Client: My target is a bacterial glutaredoxin, with this sequence: MIINWAYFRKGCASCQKAQESLGRTDVEIKKEVNARQEPLEAQKTWDLLADSQKILIASGNKIREYTPRPDKKDEILKIVLGRSGTLRAPTLKIGNTFYIGYCNEMYDQLVGKG

The starting design is a 93-residue minibinder: GPYVMNVLRMLLKEFENDKEKAQIIRMAIEHVKETFPDPEKVTPKSYLISLEDYDAYNLYNLVKELAKKYPSKDVRALLKVLEKEVKEMEKNN

Structure prediction before any mutation:
């Protein structure tokens, strides 16, 4: 599996679980961003997401799906930005799909049930 | 205060023999040390702002268990903040 872009925050338990899940399979990460060093605020987050085909967002134990359209910009940003006003971690780009946040179901879809 | 690090140390002692829970708590301690200039003075509200939703939910469940046995001032203060946020997250999902 090739991950084009990964966004992790060091010391984050959800990021640790994500990395443990990815470690159960052959994964190559092309680019990794440290969310503490390079936090993405609203505009940079939208610039990242706007060209994608699909956004999958962990919400509790459920996955919500969005297509990034300009008329949905504010709604999408409200969900993908954390309480700090920056992009939630972990975030992965695989092909033209973003996976934002962590839940067991999302990562079971990515790497198979663990 | 109430101070989050007091609660996290209590959590680690309580759950040290549960590998998965202990790992979650150790990561939470590391998060506080990495995120805040004075880890010992971090309040529940400041802590919550720094957390991802998944981490807030997992911490809520652990603190809820701890409070059944050790309902100290610090534990109750953190539980109250996390419970309010988790209920708000569930309401919007």
């Amino acid at each position: 599996m090739i991950i084009n872009w990964a966004y992790f925050r060091k010391g984050c338990a959800s990021c640790q679980k994500a990395q443990e899940s990815l470690g159960r399979t052959d994964v190559e990460i092309k680019k990794e961003v440290n969310a503490r060093q390079e936090p993405l605020e609203a505009q940079k987050t939208w610039d990242l997401l706007a060209d994608s085909q699909k956004i999958l967002i962990a919400s509790g134990n459920k996955i919500r799906e969005y297509t990034p359209r300009p008329d949905k910009k504010d709604e999408i940003l409200k969900i993908v930005l954390g309480r700090s006003g920056t992009l939630r971690a972990p975030t992965l780009k695989i092909g033209n799909t973003f996976y934002i946040g962590y839940c067991n179901e999302m990562y079971d879809q990515l790497v198979g049930k663990g | 205060g109430p101070y989050v690090m007091n609660v996290l140390r209590m959590l680690l002692k309580e759950f040290e023999n549960d590998k998965e829970k202990a790992q979650i708590i150790r990561m939470a301690i590391e998060h506080v040390k990495e995120t805040f200039p004075d880890p010992e003075k971090v309040t529940p509200k400041s802590y919550l702002i720094s957390l991802e939703d998944y981490d807030a939910y997992n911490l809520y469940n652990l603190v809820k268990e701890l409070a059944k046995k050790y309902p100290s001032k610090d534990v109750r203060a953190l539980l109250k903040v996390l419970e309010k946020e988790v209920k708000e997250m569930e309401k919007n999902n």

What is the site like?

Consultant: It is mostly loops and rich in positive charge, including target R9, K10, R36, R83 and R88. Target G11 and C12 lead into a helix bearing A13, S14, Q16 and K17. All structures and effects discussed here are computed, not measured.

Client: What does Q23M+D55A do in the first trial?

Consultant: Computed binding goes down. Binder Q23, in helix 2, only grazes target Q16, but D55, in helix 4, hydrogen-bonds to the backbone of target A13 and S14. Alanine cannot make those bonds, a plausible cause, though the variant has no reliable pose.

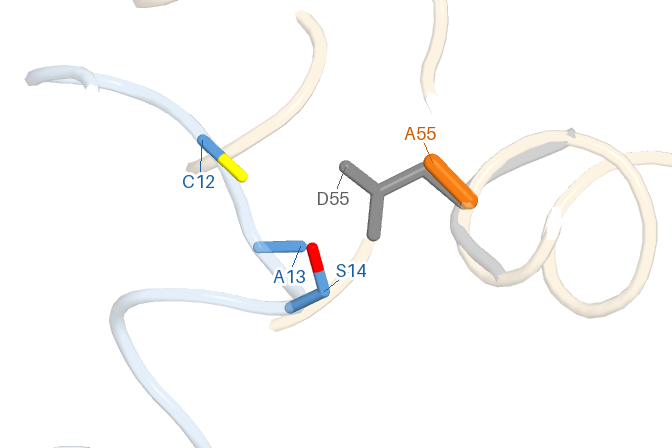
D55A overlaid on the parent's pose near target C12, A13 and S14, with the old side chain gray, the new one orange and target residues blue. Each close-up shows one of several predicted models, with close polar atoms joined by dashes; the description keeps to bonds found in a majority of the models.

Client: And L51I+E52Q+E85L?

Consultant: Predicted affinity is lower. In the parent's loop, L51's backbone bonds to target R83 and E52 pairs with target R9, while E85 in helix 5 pairs with R83. Removing two acids may cost those salt bridges, but the variant cannot be placed with confidence.

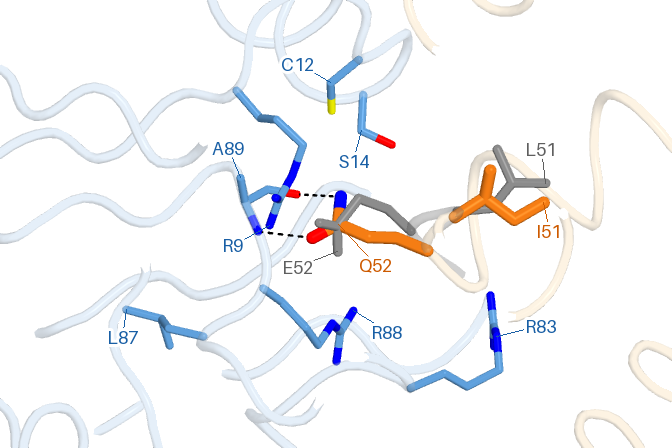
E52Q and L51I near target R9, R83, R88 and A89.

Client: What about E34L+V86A?

Consultant: This is predicted to boost binding greatly, and it becomes the parent. In helix 2, E34 rests against target R36, whereas L34 lies against both K10 and R36, probably suiting their hydrocarbon stems. Binder position 86 has no steady contact either way.

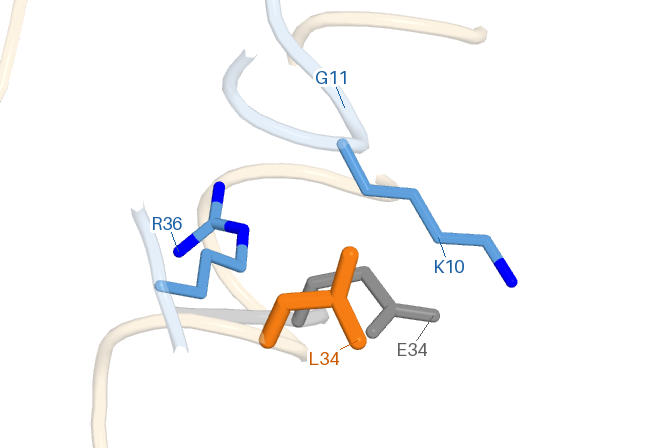
E34L beside target K10, G11 and R36.

Client: How does M27H+E30L fare?

Consultant: Computed binding falls steeply. Binder M27, in helix 2, covers target G11, C12, A13 and Q16, while histidine keeps only A13. L30 loses E30's contact with target G11. Thinner packing may explain it.

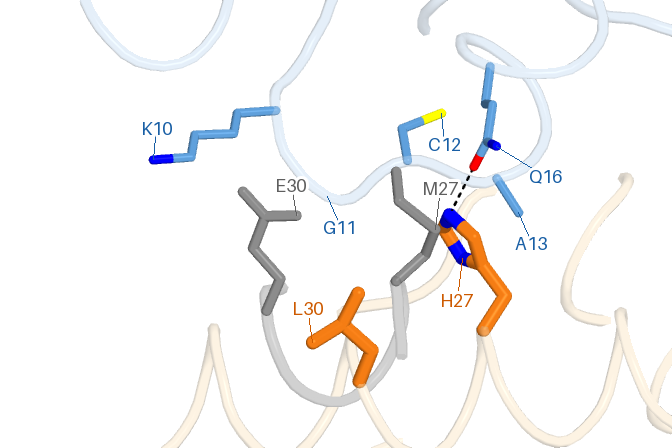
M27H and E30L facing target G11, C12, A13 and Q16.

Client: And Y54M alone?

Consultant: It is predicted to be very damaging. The binder's loop tyrosine packs against target S14, K17 and Y102, whereas methionine merely brushes that area. The broad ring seems to fill space that the slimmer chain cannot.

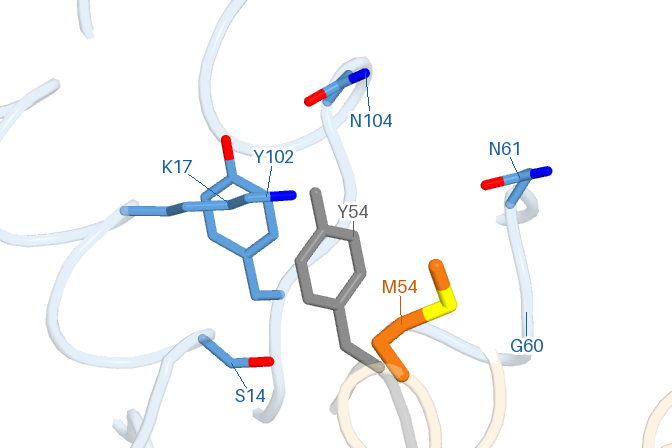
Y54M near target S14, K17 and Y102.

Client: What happens with M27R+D55E?

Consultant: The pair is predicted to destabilize the complex severely, and no dependable pose emerges. Arginine brings positive charge toward a basic site in place of M27's packing, and glutamate may be too long for D55's bonds to target A13 and S14.

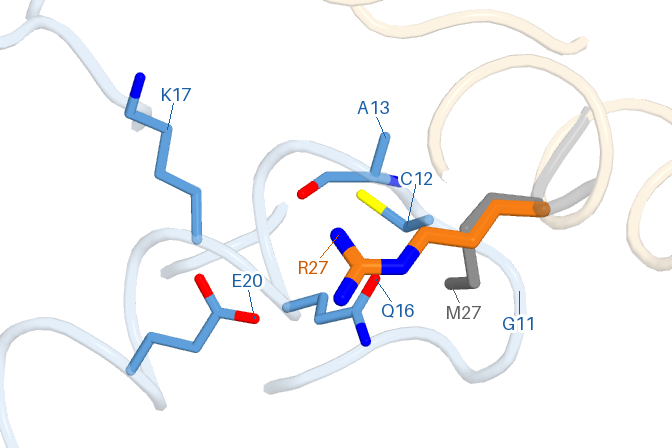
M27R overlaid on the parent's pose near target G11, A13 and Q16.

Client: And L34A+D55N+A56P?

Consultant: Predicted affinity is much lower. Alanine shortens the side chain lying on target K10 and R36, asparagine removes D55's charge, and proline, replacing an alanine that skims target R83, may distort binder helix 4. With the pose uncertain, these are only possibilities.

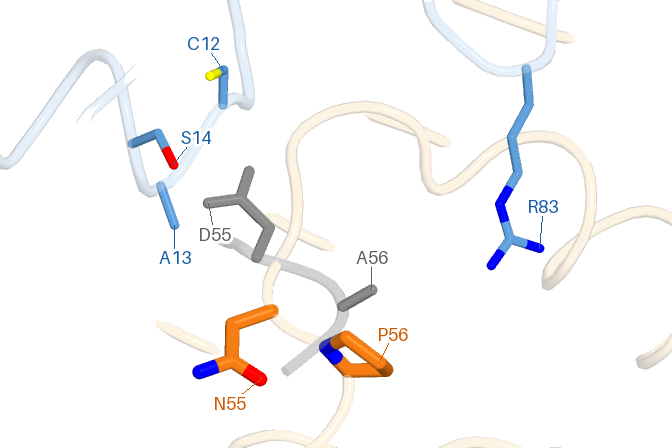
D55N and A56P with target A13, S14 and R83.

Client: What does Q23M do by itself?

Consultant: Computed binding goes up, making this the parent. Q23's hydrogen bond to target Q16 gives way to methionine packing along A13, Q16 and K17. Binder E20 and E30 also gain salt bridges to target K17 and K10. This points to D55A as the first trial's problem.

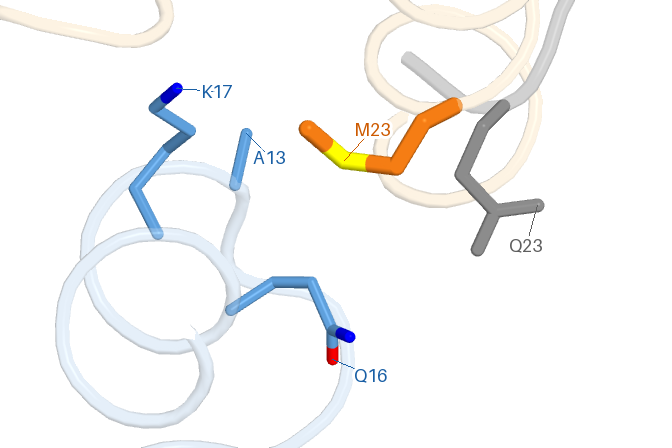
Q23M alongside target A13, Q16 and K17.

Client: How about L34V+E52D+D55E?

Consultant: It is predicted to diminish binding sharply. V34 keeps leucine's partners. D52 still pairs with target R9 but leaves R88 and A89, and E55 gains R9 while losing its bonds to target S14. The charges are unchanged, so side-chain length seems to matter.

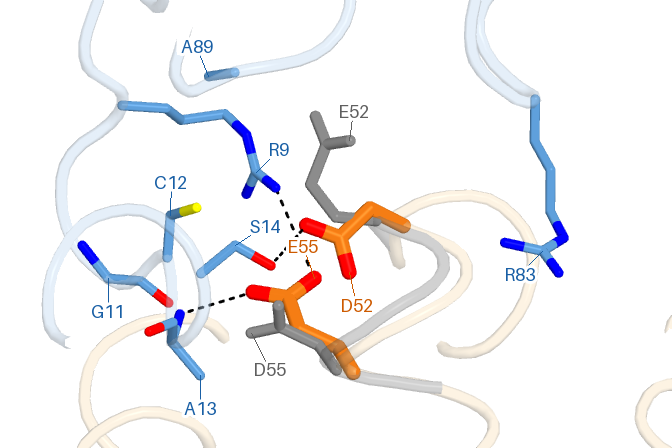
E52D and D55E near target R9, A13, S14 and A89.

Client: And A56D+E85Q?

Consultant: Computed binding drops a long way, and the pose shifts. D56 makes only glancing contact with target A13 and S14, while Q85 trades a salt bridge with target R83 for a hydrogen bond. Either that trade or a second acid beside binder D55 could be responsible.

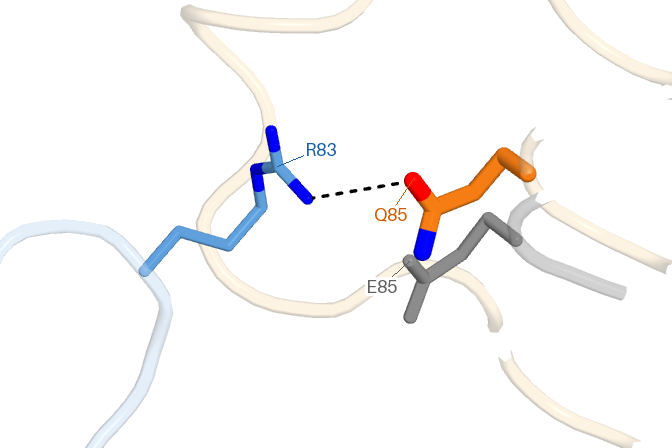
E85Q beside target R83.

Client: What comes of L34E+A86V?

Consultant: This reversal is predicted to be highly damaging. E34 forms a salt bridge with target K10, yet binder D55 loses a hydrogen bond to target S14. V86 has no lasting contact, so suspicion falls on losing the leucine.

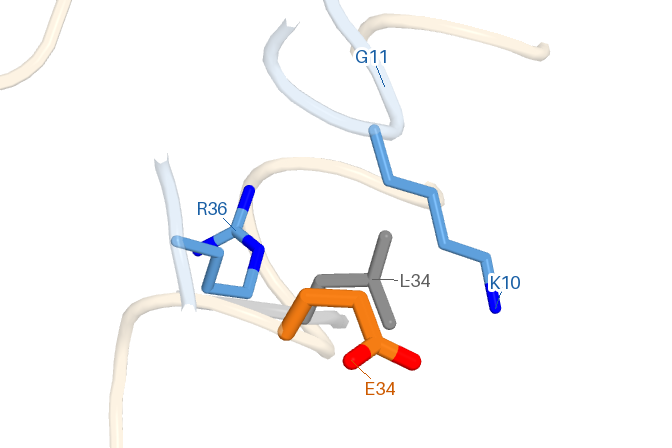
L34E near target K10, G11 and R36.

Client: And E30Q+H31F+E85G?

Consultant: Predicted affinity is far lower. Q30 loses the salt bridge to target K10, and G85 the one to target R83. F31 packs against target R9 and G11 but cannot make histidine's hydrogen bond to R36. Several polar links vanish together, so none can be singled out.

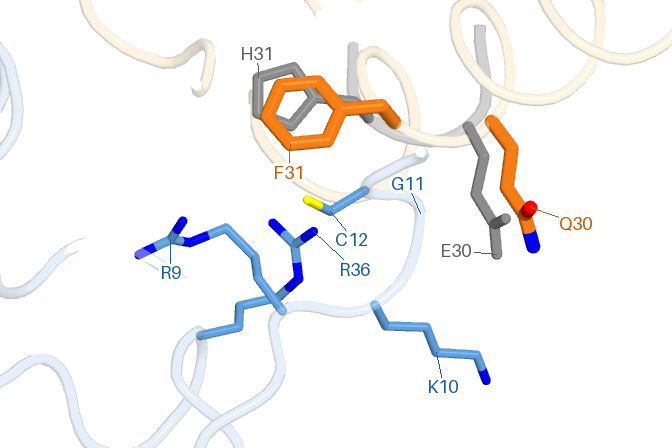
H31F and E30Q facing target R9, K10, G11 and R36.

Client: What about M23L+M27Q+L34F?

Consultant: These mutations are predicted to destabilize the complex greatly. L23 loses methionine's hold on the target helix, and Q27 bonds to target Q16 but gives up G11 and C12. F34 retains target K10 and R36, making the missing methionines the likelier cause.

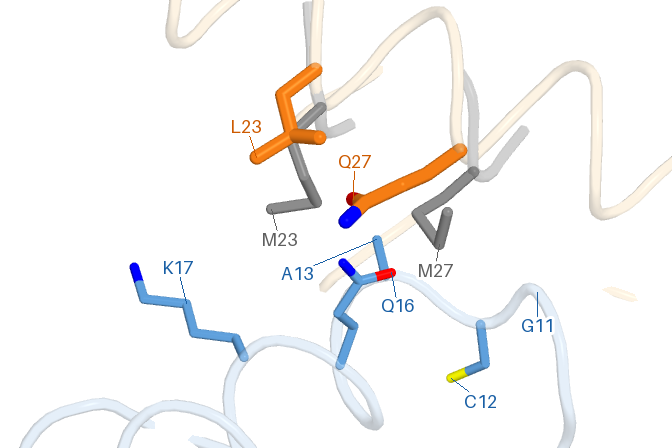
M27Q and M23L near target G11, A13, Q16 and K17.

Client: How does L51E+E52Q+Y54M turn out?

Consultant: Predicted affinity is higher, and this becomes the parent. E51 keeps the backbone bond to target R83 and adds a salt bridge. Q52 gives up charge pairing with target R9 and hydrogen-bonds to S84 and T86, while binder D53 takes over the R9 bridge. M54 leaves tyrosine's patch for target R88. Y54M alone is predicted to be damaging, so its effect apparently depends on the rearranged loop contacts.

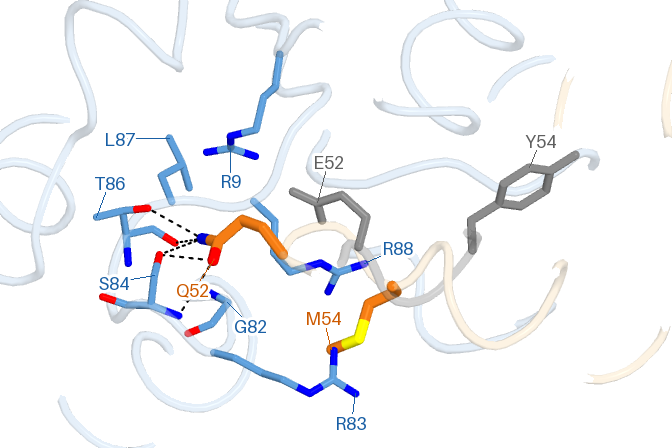
E52Q and Y54M with target R9, S84, T86 and R88.

Client: And T35D+S50Y?

Consultant: Computed binding goes down sharply. In helix 2, D35 replaces threonine's hydrogen bond to target R36 with a salt bridge, but binder H31 loses its bond to R36, and E51 its bridge to target R83. Position 50, in binder helix 3, has no steady contact before or after, so its part is unclear.

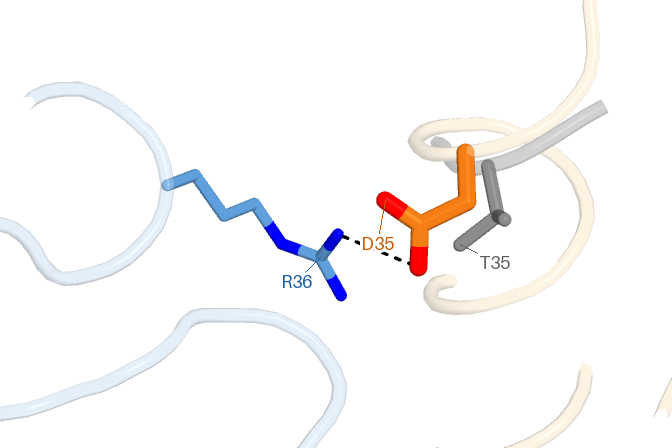
T35D beside target R36.

Client: What does L34E do alone?

Consultant: It is predicted to diminish binding greatly. E34 still touches target K10 and R36 and adds a salt bridge to K10, but binder E51 loses its bridge to target R83, and Q52 loses contacts with target G82 and the S84 backbone. This isolates leucine's advantage over glutamate, whose new charge pairing may pull the binder away from better contacts.

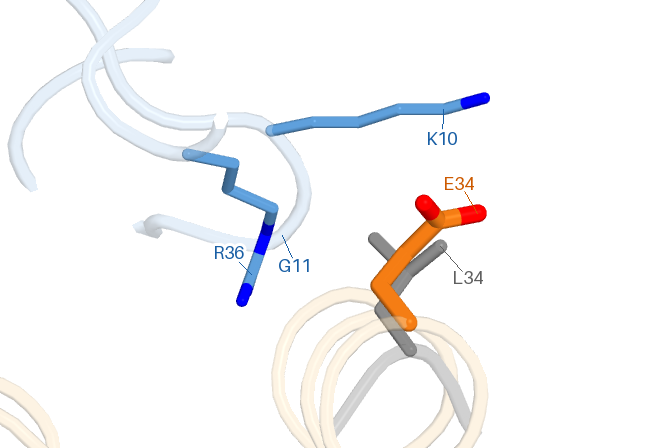
L34E against target K10, G11 and R36.

Client: Which design is best overall?

Consultant: The one carrying Q23M+E34L+L51E+E52Q+Y54M+V86A, with predicted affinity far above the start: GPYVMNVLRMLLKEFENDKEKAMIIRMAIEHVKLTFPDPEKVTPKSYLISEQDMDAYNLYNLVKELAKKYPSKDVRALLKVLEKEAKEMEKNN

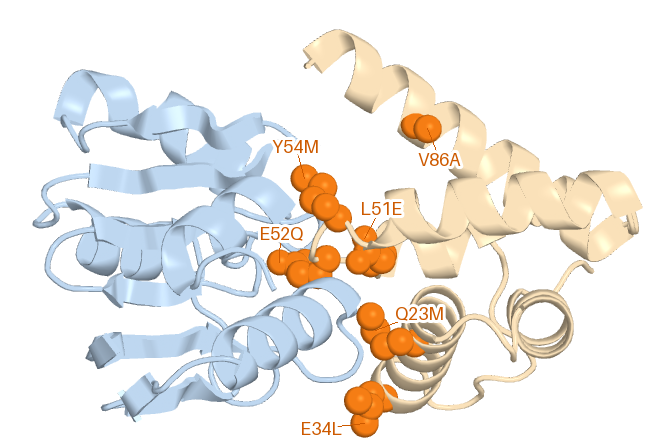
The final complex, with the target pale blue, the binder pale orange and side chains that differ from the start as orange spheres.

Client: So what does this target want from a binder?

Consultant: Along binder helix 2, the predictions favor nonpolar packing: methionines at 23 and 27 over the target stretch from G11 to K17, and leucine at 34 against target K10 and R36. Nearby, binder H31 and T35 hydrogen-bond to that arginine.

They also favor aspartate at binder 55, where it meets the backbone at the start of the target helix, and glutamate at 85 for target R83, although neither is ever mutated alone. In the binder loop, E51, Q52, D53 and M54 are favored as a set, supplying acids for target R83 and R9, an amide for S84 and T86, and packing for R88.

The predictions argue against replacing Y54 with methionine in isolation, treating aspartate and glutamate as interchangeable, or adding acids simply because the site is basic. At binder 34, packing by leucine is predicted to outdo a salt bridge.